# Substitutions in a minibinder against a RusA family nuclease

The target is a RusA family crossover junction endodeoxyribonuclease from Ligilactobacillus aviarius.

Target sequence: MKIIVPIAPQQQERPRYAKRGRFVQVYDPKKTKIFKRQLGQFVKQYMRENELQPFTEPIVVSVIFYRPLQKSISRVEKQRRLGGIHPPSVKPDVSNYLKSFEDGLNGVLWKDDALIIKEIIEKRYSESPHLEIEVTEWSERYGNTRQETNHDVSAKRE

Starting binder: DENARFLFHKILKEEEKIGKELGLSAEEIGARVAKRAKEAGMKDFEADFLQNMYLEQAKLAEEEAQ

The two are predicted to dock like this:
């Protein structure tokens, strides 16, 4: 299953802290919070439109983070970045893109992050910032000798 | 469809440019974005998402400018 989400990648920003007596409240800054909500909303609606259920078995998650170009670069450098010659070797770190992404889809595309046994992550440039998501069940890749091949494996659990 | 990401970006970029030139509000630009998305054959949920995404991005940009 491959999903294209037309929103710009957003890193997991440093959480904010508010002291409430002996407790520390941890919360996301605004950009991170909005990204997680928008990501979850789009994917949930995509799943509804395609009659997809959340994954409940072990999964492999692949995601490409297509981030925007910097504003002040030459035309030549822009083309090099879009062509993949100059990948985004700058902040945000790919791990911080991954963190916000996982949090936004936890309980949405899969029942729990614990189901993710392998992740393949990449960041690239694009003039059309977006996420490209691919999720497959682990059994389909490594142990599946059954004749059943199907993009809707999670729905068969019922 | 596989081209949806390019169509989303194209519509957003073009309508924002036109709206700024005409002095339209963010709400007016968002409505034009949704209308154009539906005319281009996007599903209703995609058009609604695009409109809401624009409005939230515009609100965030306004707050950052203060």
């Amino acid at each position: 299953m491959k999903i294209i989400v037309p929103i710009a990648p957003q890193q997991q920003e440093r959480p904010r802290y508010a002291k409430r007596g002996r407790f520390v409240q941890v919360y996301d800054p605004k950009k991170t919070k909005i990204f997680k909500r928008q990501l979850g909303q789009f994917v949930k609606q995509y799943m509804r439109e395609n009659e997809l259920q959340p994954f409940t078995e072990p999964i492999v998650v692949s995601v490409i983070f297509y981030r925007p170009l910097q504003k002040s670069i030459s035309r030549v450098e822009k083309q090099r970045r879009l062509g993949g010659i100059h990948p985004p070797s700058v902040k945000p770190d790919v791990s911080n893109y991954l963190k916000s992404f996982e949090d936004g889809l936890n309980g949405v595309l899969w029942k729990d992050d614990a189901l993710i046994i392998k992740e393949i992550i990449e960041k690239r440039y694009s003039e059309s910032p977006h996420l490209e998501i691919e999720v497959t069940e682990w059994s389909e890749r490594y142990g599946n000798t059954r004749q059943e091949t199907n993009h809707d494996v999670s729905a068969k659990r019922e | 469809d596989e081209n949806a990401r390019f169509l989303f970006h194209k519509i957003l970029k073009e309508e924002e440019k036109i709206g700024k030139e005409l002095g339209l509000s963010a709400e007016e630009i968002g409505a034009r974005v949704a209308k154009r998305a539906k005319e281009a054959g996007m599903k209703d949920f995609e058009a609604d998402f695009l409109q809401n995404m624009y409005l939230e991005q515009a609100k965030l940009a306004e707050e950052e400018a203060q």

All structures and changes in binding described here are predictions, not measurements.

## 1. H9Y + M53Q

Problem: How does the starting binder respond to H9Y + M53Q?

Solution: Predicted affinity falls sharply. In the parent, His9 on helix 1 hydrogen-bonds to the backbone of target Glu127 and touches Ser128, while Met53 on helix 3 lies against target Ile7. Polar glutamine may suit that hydrophobic neighbour poorly, but the mutant cannot be placed reliably, so the cause is uncertain.

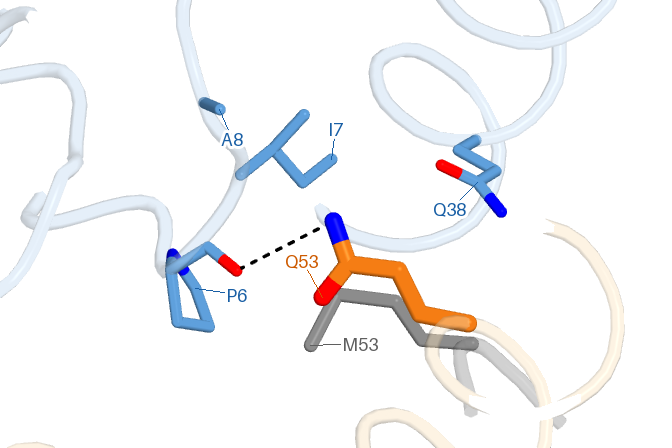
M53Q near target Pro6, Ile7 and Gln38, with the old side chain gray, the new one orange and target residues blue. Dashes in these pictures mark polar contacts in a single prediction; the text follows the consensus of the predictions, so the two can differ.

## 2. F49L + E56G

Problem: What follows from F49L + E56G on helix 3?

Solution: The mutant ranks far lower, with no dependable binding mode. The parent's Phe49 rests on target Ile7, Gln38 and Phe42, and its Glu56 forms a salt bridge with Arg37 and a hydrogen bond with Gln38. Leucine offers less surface, while glycine removes the charge and tends to destabilize helices. Either could be responsible.

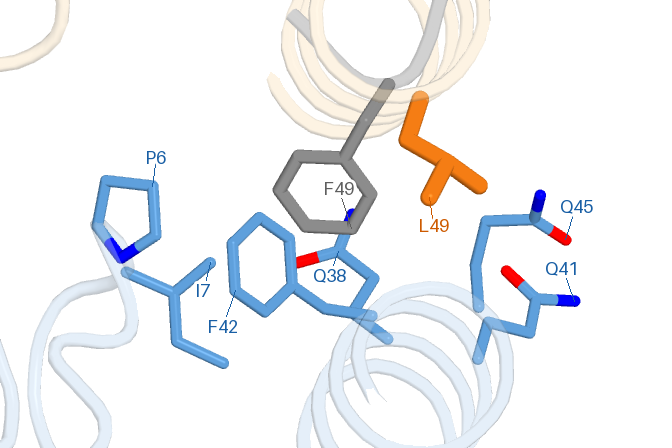
F49L laid onto the parent's pose, near target Ile7, Gln38 and Phe42.

## 3. R5H + E63D

Problem: What does R5H + E63D do?

Solution: The modelled interaction gets stronger, and this mutant becomes the parent. Binder Arg5 packs against target Ile4 and His130. The compact His5 ring also reaches Pro6 and Ser128, and hydrogen-bonds to Ser128 and His130. Binder Asp63 keeps glutamate's salt bridge to target Lys30, so His5 is the likelier contributor, although neither substitution is tested alone.

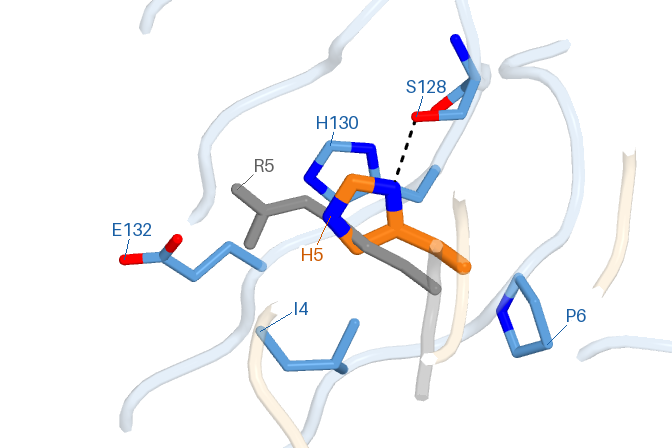
R5H among target Ile4, Pro6, Ser128 and His130.

## 4. F45W

Problem: How does F45W, on helix 3, compare with the parent?

Solution: Predicted affinity rises, so Trp45 is carried forward. Both rings lie against target Phe42, Gln45, Tyr46 and Glu49. Since the partners are unchanged, the broader indole probably covers this partly aromatic helical surface more fully.

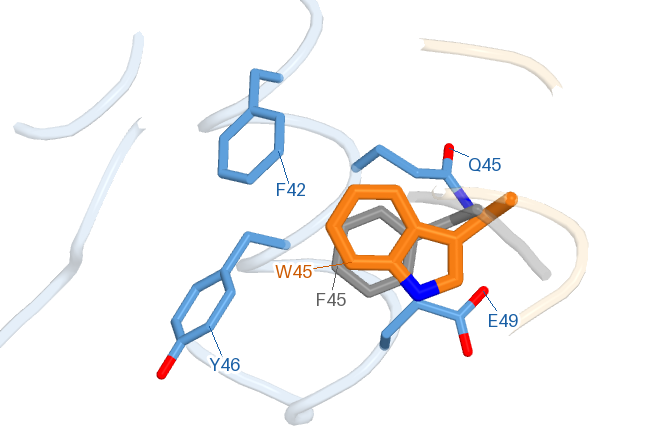
F45W against target Phe42, Gln45, Tyr46 and Glu49.

## 5. H9Y

Problem: What happens with H9Y on its own?

Solution: The ranking is essentially unchanged, and the parent stays. Binder Tyr9 keeps histidine's packing against target Ser128 and Pro129 but loses its hydrogen bond to the Glu127 backbone, which therefore seems dispensable. This hints that mutant 1 suffered from M53Q or the combination, though its parent was different.

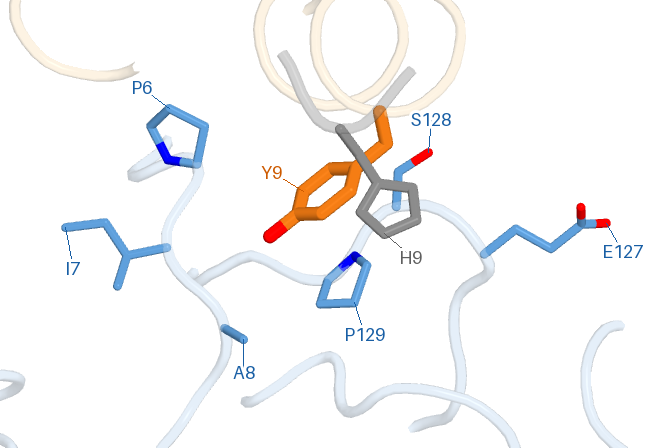
H9Y beside target Glu127, Ser128 and Pro129.

## 6. L60R + E64Y

Problem: What is the effect of L60R + E64Y near the end of helix 3?

Solution: The modelled interaction gets weaker. The parent's Leu60 nestles against target Lys30, Lys31 and Ile34, and its Glu64 pairs with Lys31. Arg60 still touches Lys30 and Ile34 but brings positive charge close to Lys30, while Tyr64 finds no lasting partner. Both plausibly worsen the charge match with this basic patch.

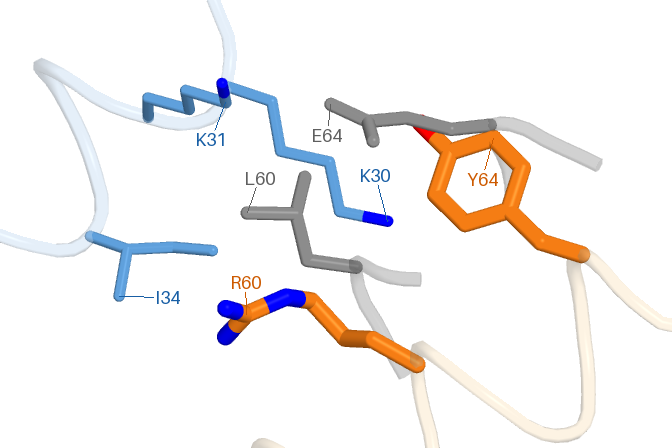
L60R + E64Y near target Lys30, Lys31 and Ile34.

## 7. H9Q + E64D

Problem: Where does H9Q + E64D rank?

Solution: It ranks lower than the parent. Binder Gln9 retains the packing on target Ser128 and Pro129, with its hydrogen bond moving from the Glu127 backbone to that of Pro129. Binder Asp64 loses the salt bridge to target Lys31, perhaps because it is too short, though glutamine may share the blame.

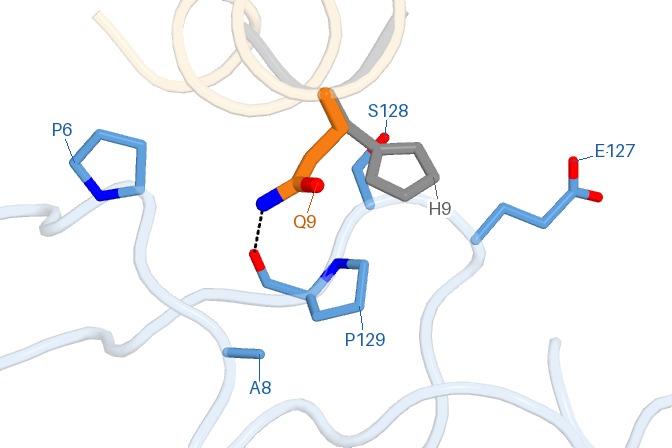
H9Q beside target Glu127, Ser128 and Pro129.

## 8. E56Y + E64Q

Problem: What comes of replacing two glutamates through E56Y + E64Q?

Solution: Predicted affinity falls steeply. Binder Glu56 touches target Ile34, pairs with Arg37 and hydrogen-bonds to Gln38, whereas Tyr56 only grazes Gln38. Binder Gln64 gives up the bridge to target Lys31 and merely brushes Lys30. Removing negative charge opposite this basic helix is the likely cost.

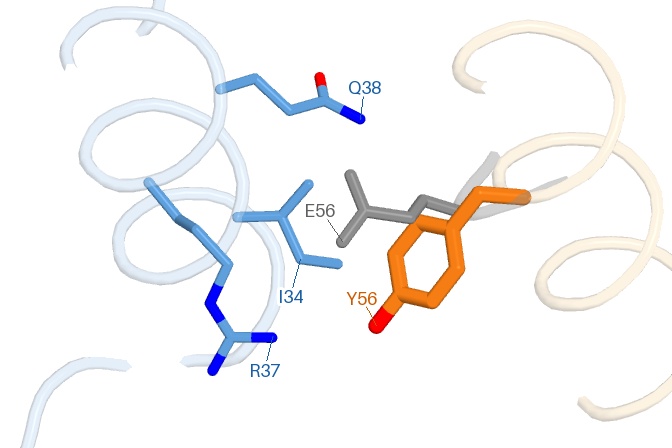
E56Y facing target Ile34, Arg37 and Gln38.

## 9. E2Q + W45M

Problem: How does the binder fare with E2Q + W45M?

Solution: The modelled interaction gets much weaker, and no trustworthy complex emerges. Gln2 cannot form the salt bridge that the parent's Glu2 makes with target Lys2. Flexible Met45 lacks the flat face that tryptophan presents to target Phe42 and Tyr46. Both losses could matter.

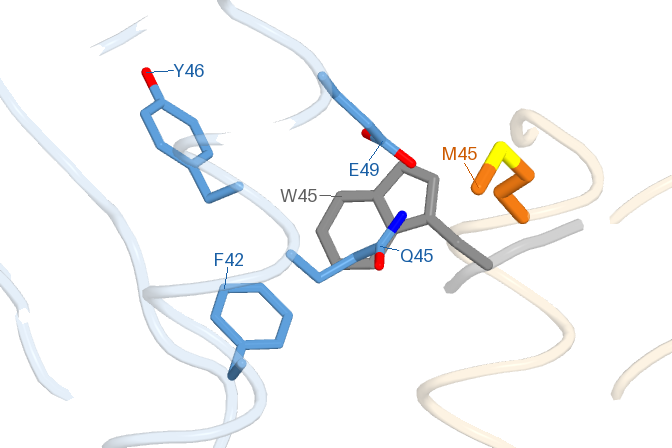
W45M near target Phe42, Gln45, Tyr46 and Glu49.

## 10. L60H + E64I

Problem: What results from L60H + E64I?

Solution: This mutant ranks lower. Binder His60 stays against target Lys30 and Lys31 but loses leucine's hydrophobic contact with Ile34. Binder Ile64 has no stable contact in place of the Lys31 salt bridge. That bridge is also missing in mutants 6, 7 and 8, suggesting that it helps, though it is never removed alone.

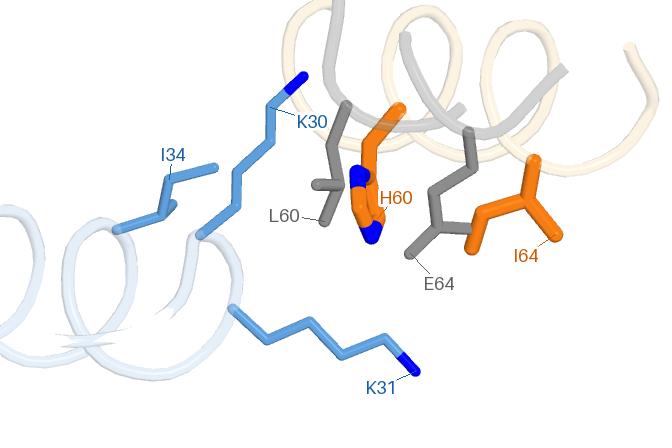
L60H + E64I near target Lys30, Lys31 and Ile34.

## 11. H5Y + W45Y

Problem: What do the two tyrosines of H5Y + W45Y do?

Solution: Predicted affinity falls a long way, and the binder's placement becomes uncertain. Tyr5 may fit poorly where histidine hydrogen-bonds to target Ser128 and His130. Tyr45 offers target Phe42 and Tyr46 a smaller ring than tryptophan does, plus a polar hydroxyl. No reliable new contacts are available to test either idea.

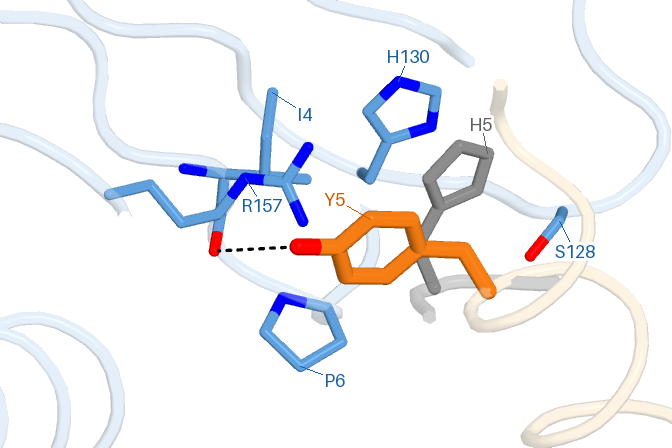
H5Y near target Ile4, Pro6, Ser128 and His130.

## 12. H5E + L60R

Problem: How does adding opposite charges with H5E + L60R turn out?

Solution: The mutant ranks much lower. Binder Glu5 touches target Ile4 and His130 but loses histidine's hydrogen bonds and its contact with Pro6. Binder Arg60 no longer reaches target Lys31 as leucine does, and the bridge from binder Asp63 to target Lys30 disappears. A carboxylate beside hydrophobic Ile4 and an arginine beside lysines both look unfavorable.

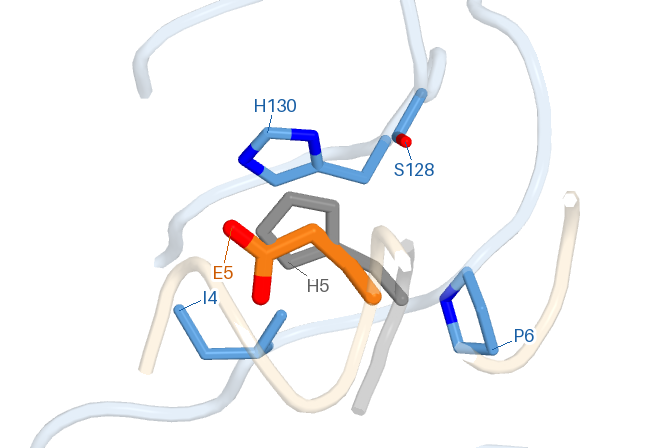
H5E among target Ile4, Pro6, Ser128 and His130.

## 13. F8K + F49N

Problem: What is the outcome of F8K + F49N?

Solution: The modelled interaction gets far weaker, leaving no credible docked arrangement. The parent's Phe8 touches target Pro6, and its Phe49 covers Ile7, Gln38 and Phe42. Charged lysine and small, polar asparagine are probably poor partners for this largely hydrophobic patch.

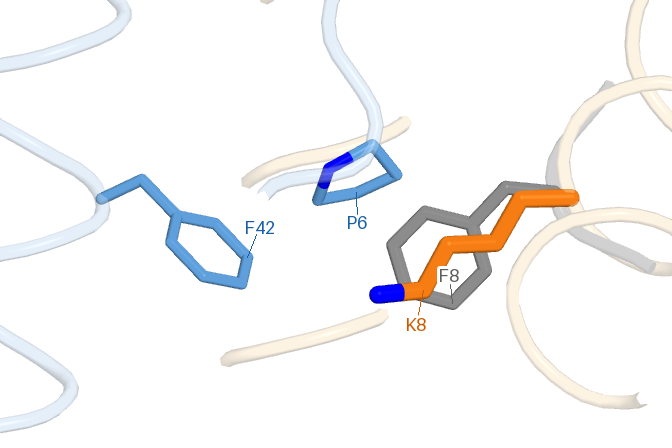
F8K laid onto the parent's pose, near target Pro6 and Phe42.

## 14. H9F + W45Y

Problem: How does the aromatic pair H9F + W45Y perform?

Solution: Predicted affinity falls substantially. Binder Phe9 keeps only target Ser128, losing Pro129 and the Glu127 hydrogen bond. Binder Tyr45 touches target Gln45 and Glu49 but loses tryptophan's aromatic partners, Phe42 and Tyr46. Because the similar H9Y is tolerated and mutant 11 also carries W45Y, position 45 is the stronger suspect.

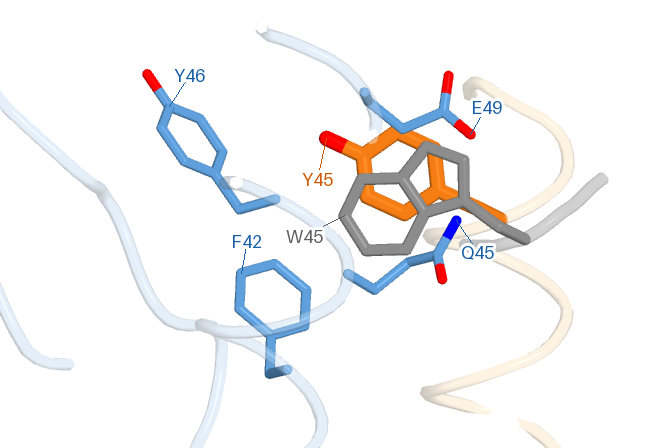
W45Y near target Phe42, Gln45, Tyr46 and Glu49.

## 15. M53A

Problem: What does shortening a side chain with M53A do?

Solution: The mutant ranks about level with the parent, which is retained. Binder Met53 rests on target Gln38, whereas Ala53 scarcely reaches it. Binder Phe49 gains contact with target Gln41, and binder Leu50 with Pro6, which may compensate. Bulk at position 53 appears unnecessary.

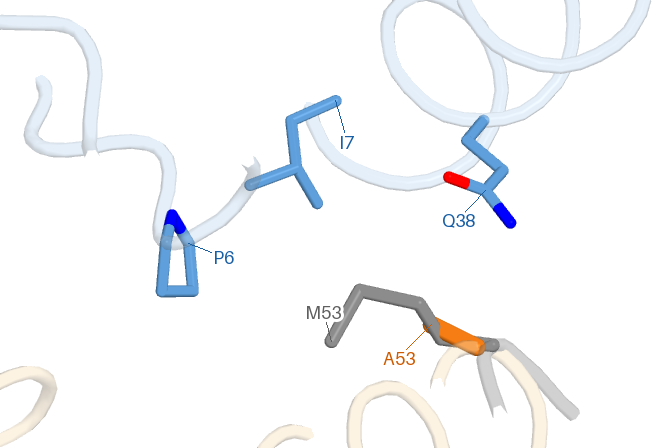
M53A near target Pro6, Ile7 and Gln38.

## 16. H5I + M53Q

Problem: What happens when H5I + M53Q is introduced?

Solution: The modelled interaction gets weaker. Binder Ile5 packs against target Ile4, Ser128 and His130 but cannot make histidine's hydrogen bonds. Binder Gln53 trades packing on target Gln38 for a hydrogen bond to the Pro6 backbone. That bond may not repay the cost of burying an amide, but the substitutions' effects cannot be separated.

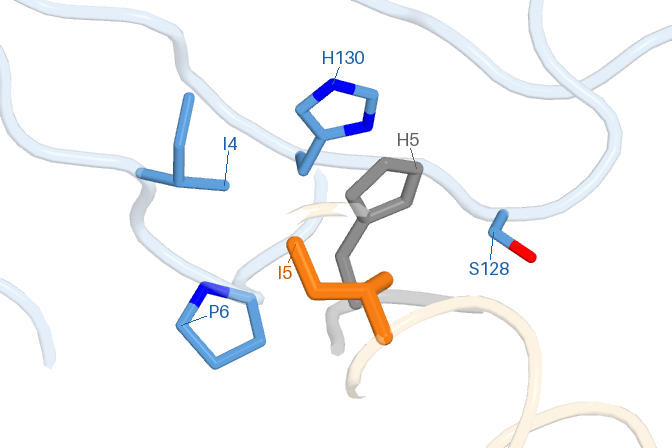
H5I among target Ile4, Pro6, Ser128 and His130.

## 17. H5I + F8Y

Problem: How does H5I + F8Y compare with the parent?

Solution: Predicted affinity rises, and both substitutions are kept. Binder Ile5 gives up histidine's hydrogen bonds and sits against hydrophobic target Ile4 and Pro6. Binder Tyr8 loses phenylalanine's contact with Pro6 and has no steady partner. Elsewhere, binder Leu50 meets target Pro6, binder Phe49 reaches Gln41, and binder His9 hydrogen-bonds to Ser128. Similar shifts in packing occur in lower-ranked mutants, so the contacts do not fully explain the gain. Ile5 is evidently acceptable here, which casts further suspicion on Gln53 in mutant 16.

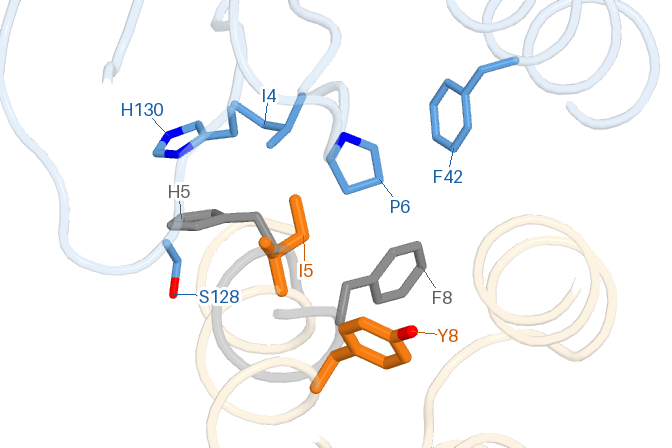
H5I + F8Y near target Ile4, Pro6, Phe42, Ser128 and His130.

## The final design and what the target favors

Mutant 17 is the best overall. It carries R5I + F8Y + F45W + E63D relative to the start, ranks far higher, and has a confidently predicted interface.

Final binder: DENAIFLYHKILKEEEKIGKELGLSAEEIGARVAKRAKEAGMKDWEADFLQNMYLEQAKLAEDEAQ

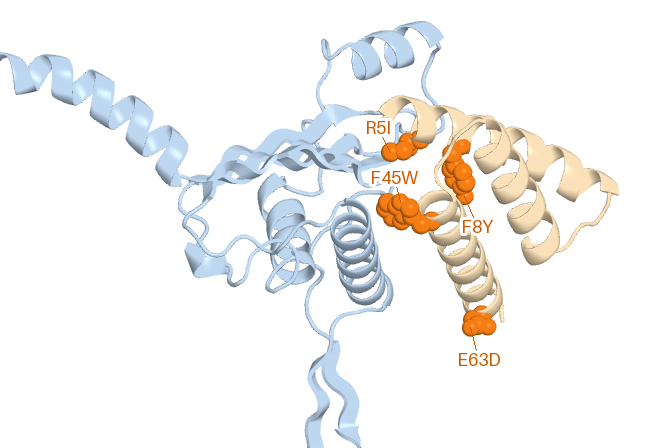
The final complex, with the target pale blue, the binder pale orange and side chains that differ from the start as orange spheres.

The predictions favor an aromatic anchor on binder helix 3. Trp45, against target Phe42 and Tyr46, is the only gain traced to a single substitution. Phe49 beside it also appears important, although it is only ever changed alongside another residue.

Further along, they favor Glu56 opposite target Arg37 and Gln38, and hydrophobic Leu60 against Ile34. Acidic residues at binder positions 63 and 64 suit the nearby lysines, though their salt bridges are not evident in the final model.

On binder helix 1, position 5 accepts histidine or isoleucine against target Ile4 and Pro6, while Phe6 and His9 rest on Ser128. There is latitude for tyrosine at binder position 9 and alanine at 53.

Judging from paired substitutions, the predictions disfavor smaller side chains at binder positions 45 and 49, loss of Glu56 or Glu64, arginine at 60, glutamine at 53, and glutamate or tyrosine at 5.